Q: The target is prephenate dehydratase from Blastocatellia.

Target sequence: MIPRVAIQGIKGSYSEEAAAGFFESEFSLVECSDFDSAFSAITSGDADRLVVPVRNQIVGEISIVTQLIRKFGLKKMSEIVLTIDHVLAAAVGMEFANVRYVSSHVEALRQCSDFFSQFPQIAQITGKDTASCMRAAVRSRRDGRAAIGSRRAAEIYGAEVLCENISNAKENHTTFHLLSSNTN

Starting nanobody, numbered sequentially: QVQLVESGGGLVQAGGSLRLSCAASGFTVSSYMMWWYRQAPGKEREWVAAISSRTGRTWYADSVKGRFTISRDNAKNTVYLQMNSLKPEDTAVYYCNVFAFSESGRGGPYWGQGTQVTVSA

A model of the two together, with the target as the first chain:
Amino acid sequence: MIPRVAIQGIKGSYSEEAAAGFFESEFSLVECSDFDSAFSAITSGDADRLVVPVRNQIVGEISIVTQLIRKFGLKKMSEIVLTIDHVLAAAVGMEFANVRYVSSHVEALRQCSDFFSQFPQIAQITGKDTASCMRAAVRSRRDGRAAIGSRRAAEIYGAEVLCENISNAKENHTTFHLLSSNTN
Amino acid sequence: QVQLVESGGGLVQAGGSLRLSCAASGFTVSSYMMWWYRQAPGKEREWVAAISSRTGRTWYADSVKGRFTISRDNAKNTVYLQMNSLKPEDTAVYYCNVFAFSESGRGGPYWGQGTQVTVSA
């Protein structure tokens, strides 16, 4: 049986990267738009496992997640720590000199703010999440568009990495839990 | 501690060439995007050239395309700017730049002290 693994996010998110780190064999991704939906998937039986971030070195406890874990009494099966390494990426052939817009989740933009302060000509645009912004930047091939996300997201969506090591802090770790319902 | 030391500047006739060097310490040049900037008297500092981290892809400002070449030597931990067909308008202090992590792990820009390039008519 291929396990169905719920996350908040889409393919190419850090949560999906964490899920890939827990499973050596094939798994089926259940992409949820928010944490409430992700927890509903595991509690309803639409998913077999749930992978969620519980704390981040910069932000601290992700309290909505830890509250939901306690509310539903979910069982921790394992944990993994991912290093959050943001890259600037764009469609293949985009030149850094021509980047006019950078999009990402508000937190990812904030975590790279010192780098982008050197480039005031680049407008920062808040998007839904890092993976969807990466996908959009590649698909549109609009002049001057780039995104912030993981190297994994760039690989999945066929983006070219323009810059790496652009975060305000070198160490940015997020702890993810692999969770099951009490029925296992 | 991150340090950048530029060298190779000087006085040159229009049409001439110079090669600038940026010796780096405290980080590995292949791990970071590296930049050359210049600043002419009374003007804002402007971007000139960049080289990507691991792939070594290069980018140039329109004013220098075809005349300047950025490169690096990973064994010497050094970045170069080869400047050909120099024009009086290229006269400026040239700076090497990186956004890199300090020993404390905080990211920030680092600049060298600059090297003067003067191009006479």

A: All structures and binding effects here are computed rather than measured.

Q: I only have budget for variants predicted to improve binding. Does Asn97Leu, at the base of the binder's CDR3, qualify?

A: It doesn't; predicted binding falls sharply. Asn97 only grazes target Gln118, yet with leucine no reliable complex emerges. So faint a contact doesn't explain the loss. The starting design remains the template, the best so far, on which each mutation is made.

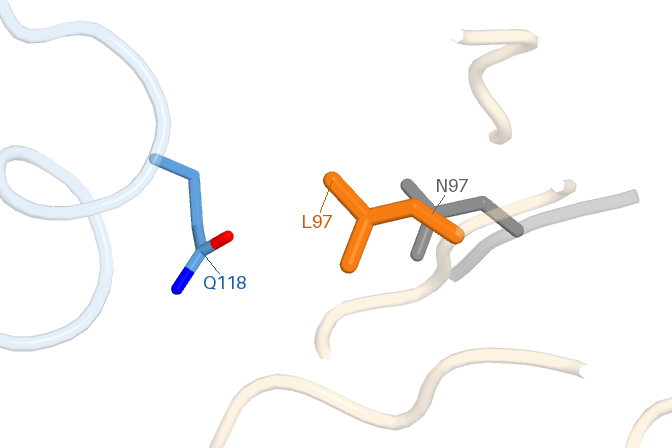
Asn97Leu near target Gln118, with the old side chain gray, the new one orange and target residues blue. These views use one predicted model apiece and draw its polar contacts as dashes; the text counts only contacts that most of the models share.

Q: What's the predicted effect of Trp35Tyr, in CDR1, on binding?

A: Strongly negative. Trp35 rests against target Phe96 and Phe119, while the tyrosine variant has no dependable pose. A smaller, more polar ring probably covers this hydrophobic patch less well.

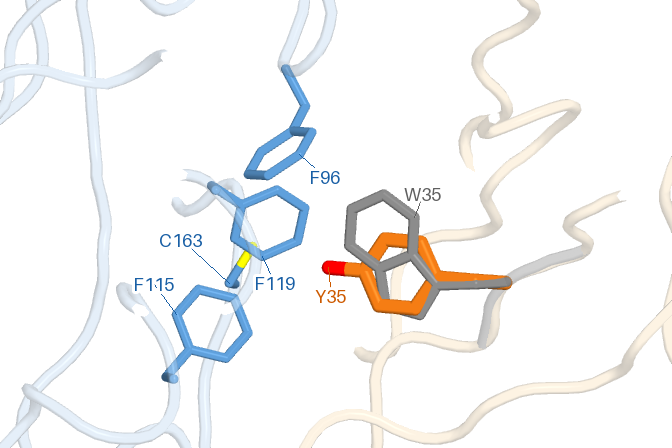
Trp35Tyr laid onto the template's pose, with target Phe96, Phe115, Phe119 and Cys163.

Q: Does Ser31Phe, also in CDR1, make a better or a worse binder in the predictions?

A: A worse binder. Ser31 hydrogen-bonds to target Asn165 through its own backbone. Phenylalanine could in principle do the same, but the variant's placement is uncertain, perhaps because the extra bulk is hard to accommodate.

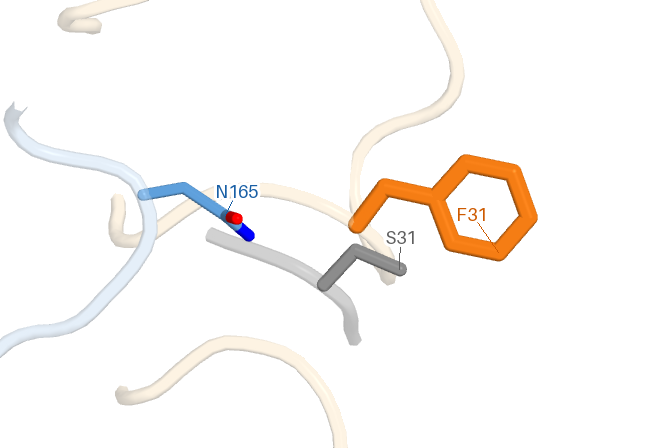
Ser31Phe beside target Asn165.

Q: Is Trp59Gln, in CDR2, worth pursuing for binding?

A: Yes, it is predicted to bind better. Tryptophan lies against target Glu95 and Phe96. Glutamine keeps the Glu95 contact and hydrogen-bonds to the backbone of Phe96 and Ala97, while binder Phe101 gains contact with target Ser167. Exposed backbone seems to suit an amide better than a large ring. This design becomes the template.

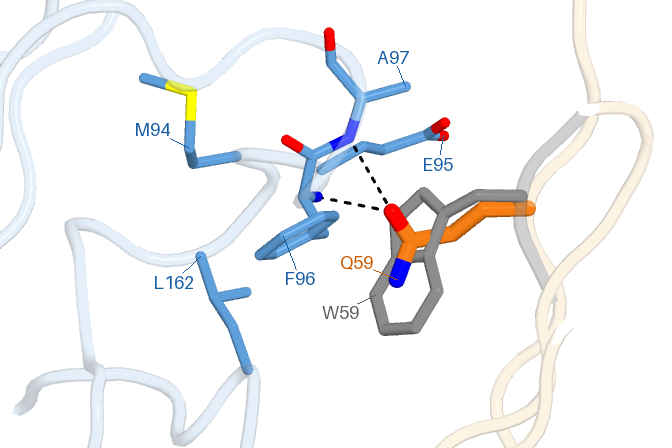
Trp59Gln with target Glu95, Phe96 and Ala97.

Q: Categorise Phe99Leu, in CDR3: expected to enhance affinity, reduce it or leave it alone?

A: Strongly affinity-reducing, as modelled. Phe99 spans target Asp114, Phe115 and Ile166, whereas leucine reaches only Phe115, and the binder shifts. Its Met33 and Trp35 find new contacts, but the pairings of binder Ser31, Met33 and Gln59 with target Asn165, Phe96 and Glu95, respectively, are lost. The broad ring apparently helps seat the whole interface.

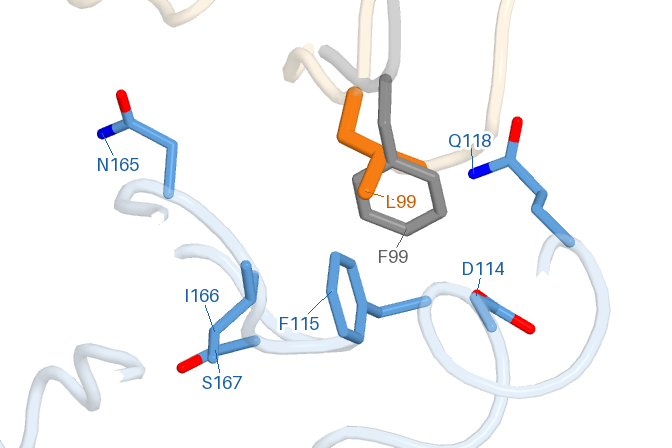
Phe99Leu with target Asp114, Phe115 and Ile166.

Q: Does Arg57Phe, in CDR2, qualify for my budget?

A: It doesn't; computed binding drops steeply. Arg57 forms a salt bridge with target Glu160. Phenylalanine cannot pair with a carboxylate that way, which may be why the variant finds no convincing pose.

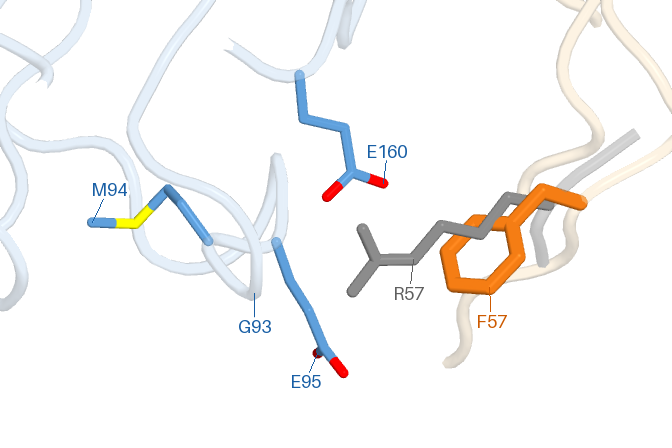
Arg57Phe near target Met94, Glu95 and Glu160.

Q: What does Arg54Trp, in the same loop, do to predicted binding?

A: Its effect is strongly negative. Arg54 touches target Arg151, bringing two positive charges together. Tryptophan sits against target Val161 instead, and binder Phe101 loses target Ser167. Removing a repulsion might sound helpful, and these contacts don't fully explain the drop; arginine may suit the nearby target glutamates.

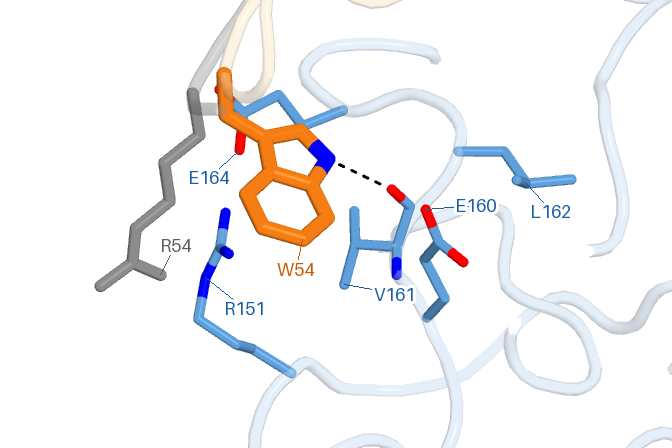
Arg54Trp with target Arg151, Glu160, Val161 and Glu164.

Q: Would you expect Gly107Trp, in CDR3, to give a better or a worse binder?

A: A far worse one, by prediction. Gly107 makes a backbone-to-backbone hydrogen bond with target Asn168, and with tryptophan the complex cannot be modelled reliably. That close approach probably depends on glycine's small size or flexibility.

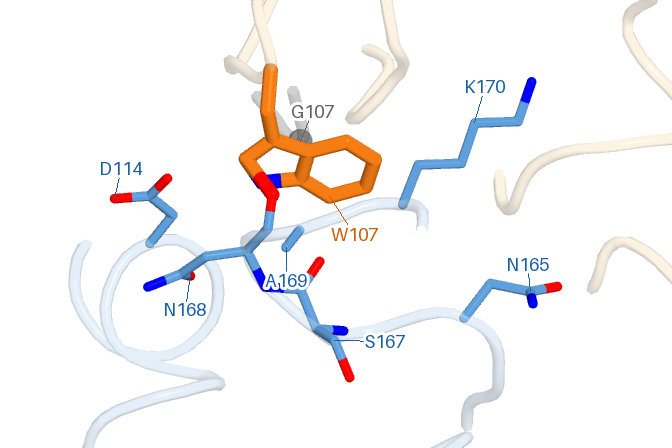
Gly107Trp with target Ser167, Asn168 and Ala169.

Q: Is Ser53Pro, in CDR2, worth pursuing?

A: Not for binding, which is predicted to stay about the same. Serine both touches and hydrogen-bonds to target Glu164. Proline keeps only the touch, and binder Phe101 loses target Ser167. Neither lost interaction appears essential, and the template keeps its serine.

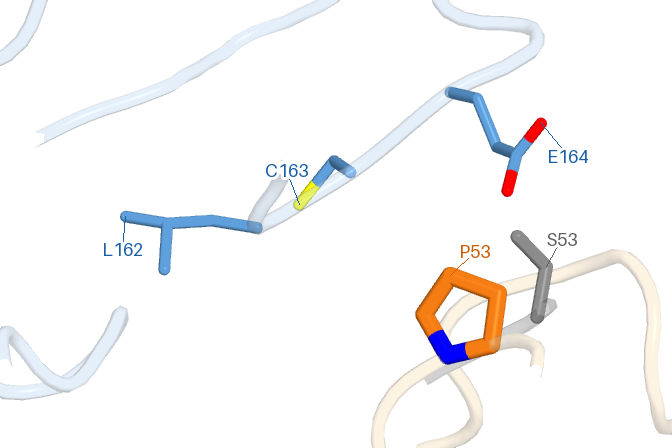
Ser53Pro beside target Cys163 and Glu164.

Q: How would you categorise Arg57Trp, in CDR2, for affinity?

A: Strongly affinity-reducing in the predictions. Tryptophan leans on target Glu160 and hydrogen-bonds to it, but arginine's salt bridge is gone. Together with the phenylalanine result, this suggests that the position needs positive charge, which a neutral hydrogen bond cannot replace.

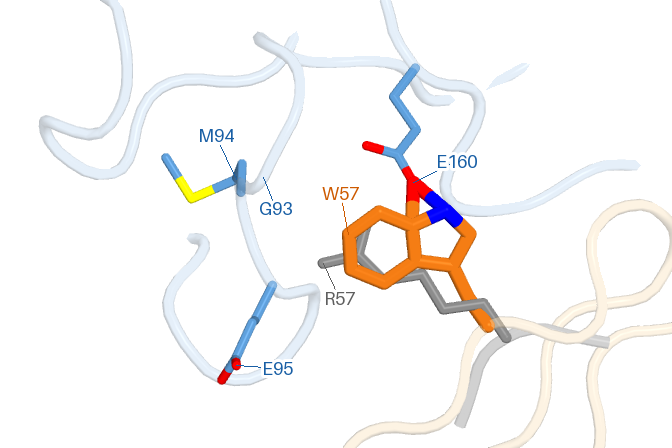
Arg57Trp near target Glu95 and Glu160.

Q: Does Phe101Arg, in CDR3, earn a place in my budget?

A: It doesn't; predicted binding goes down a long way. Phe101 nestles against target Asn165, Ser167, Ala169 and Lys170, and the arginine variant has no trustworthy pose. A long, positive side chain may be a poor substitute for a ring beside that lysine.

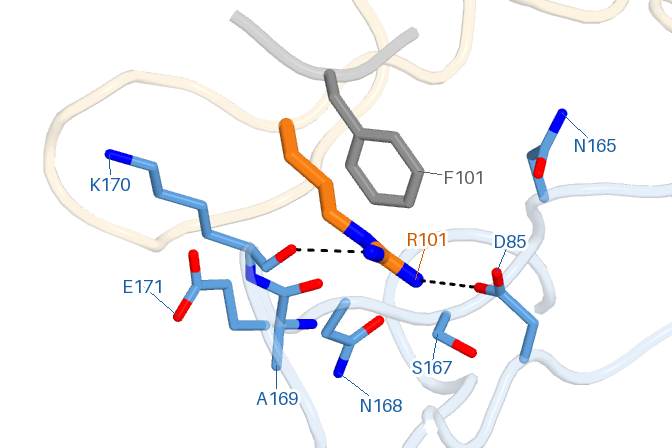
Phe101Arg with target Asn165, Ser167, Ala169 and Lys170.

Q: What's the expected effect of Phe101His on binding?

A: Positive. Histidine gives up target Ala169 but stays against Asn165 and Lys170, and it replaces simple contact with Ser167 by a hydrogen bond to that residue's backbone. A ring with polar atoms seems well matched to this largely polar loop. The mutation joins Gln59 in the template.

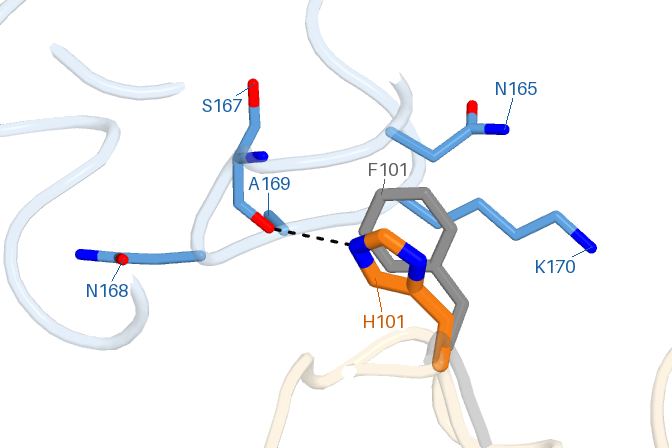
Phe101His with target Asn165, Ser167 and Lys170.

Q: Does His101Glu then make the modelled binder better or worse?

A: Much worse. Histidine's contacts with target Asn165, Ser167 and Lys170 give way to an unresolved pose. Glutamate might have paired with the lysine, but it has no ring and cannot donate a hydrogen bond when charged. Across these variants, the site appears to prefer a mostly neutral ring to either charge.

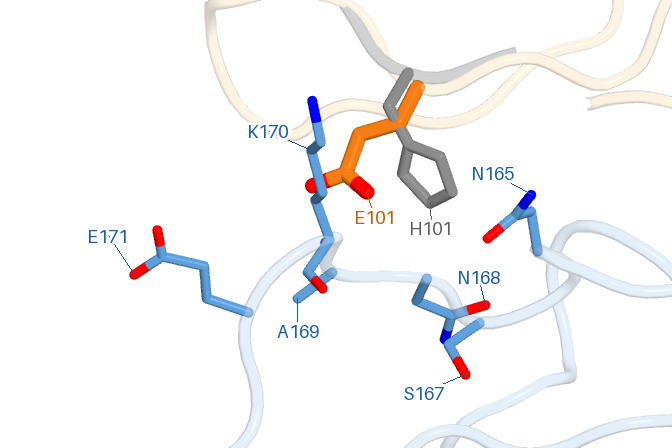
His101Glu laid onto the template's pose, with target Asn165, Ser167 and Lys170.

Q: Is Ser31Arg, back in CDR1, worth pursuing?

A: No, it is predicted to bind worse. Arginine preserves the backbone hydrogen bond to target Asn165 and adds nothing, so the contacts don't account for the decline. Since phenylalanine also loses ground here, a small side chain may be preferable.

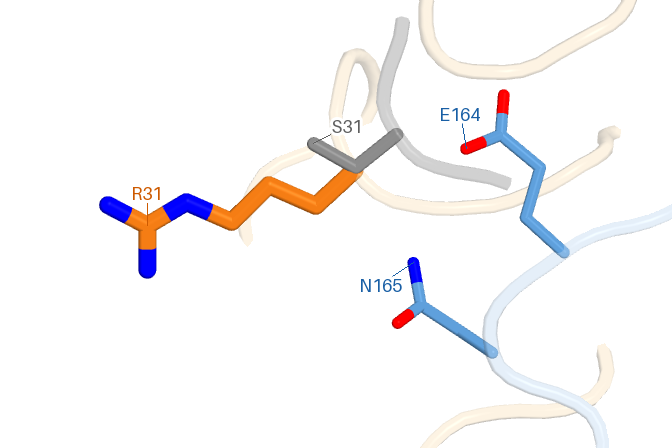
Ser31Arg near target Glu164 and Asn165.

Q: Categorise Ser52Arg, in CDR2, by its computed effect on affinity.

A: Affinity-enhancing, in the predictions. Ser52 has no persistent contact with the target. Arginine forms salt bridges with target Glu95 and Glu160, hydrogen-bonds to the backbone of Met94 and Val161, and lies against Leu162. Binder Gln59 gains contact with target Ala97, while binder Arg57 loses a hydrogen bond to the Met94 backbone. Length and charge together probably let arginine exploit an acidic site beyond serine's reach. This becomes the template.

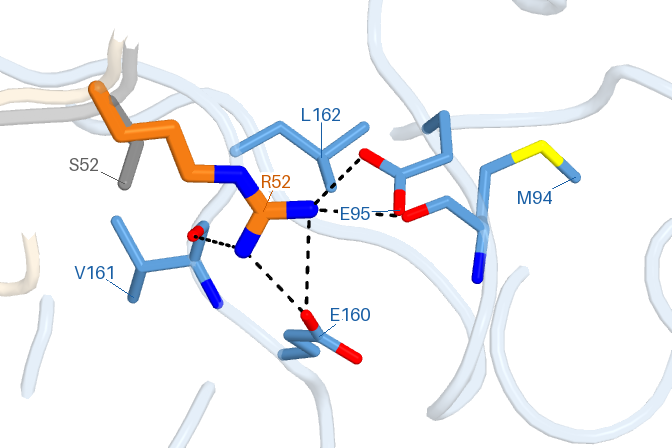
Ser52Arg with target Met94, Glu95, Glu160, Val161 and Leu162.

Q: Which design is best overall?

A: The one carrying Ser52Arg, Trp59Gln and Phe101His. It is predicted to bind far better than the start, with a confidently modelled interface.

Final sequence: QVQLVESGGGLVQAGGSLRLSCAASGFTVSSYMMWWYRQAPGKEREWVAAIRSRTGRTQYADSVKGRFTISRDNAKNTVYLQMNSLKPEDTAVYYCNVFAHSESGRGGPYWGQGTQVTVSA

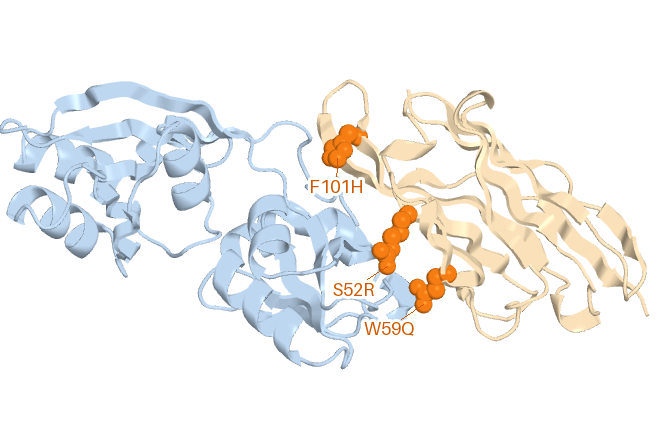
The final complex, with the target pale blue, the binder pale orange and the side chains at 52, 59 and 101 as orange spheres.

Q: What does this target want from a binder?

A: The predictions favor large aromatic side chains over its hydrophobic patch: binder Trp35 against target Phe96, Phe115 and Phe119, and binder Phe99 against target Asp114, Phe115 and Ile166. They favor arginines at binder positions 52 and 57, facing target Glu95 and Glu160. Arg54 is also worth keeping, since in the final model it pairs with target Glu164 despite the nearby Arg151.

Exposed target backbone appears to reward polar partners of the right shape: binder Gln59 at target Ala97, binder His101 at target Ser167, and binder Gly107 close against target Asn168. Binder position 53 tolerates proline without benefit.

The predictions argue against shrinking the binder's rings at 35 or 99, swapping arginine for an aromatic at 54 or 57, adding bulk at 31 or 107, placing a charged side chain at 101, and replacing Asn97 with leucine.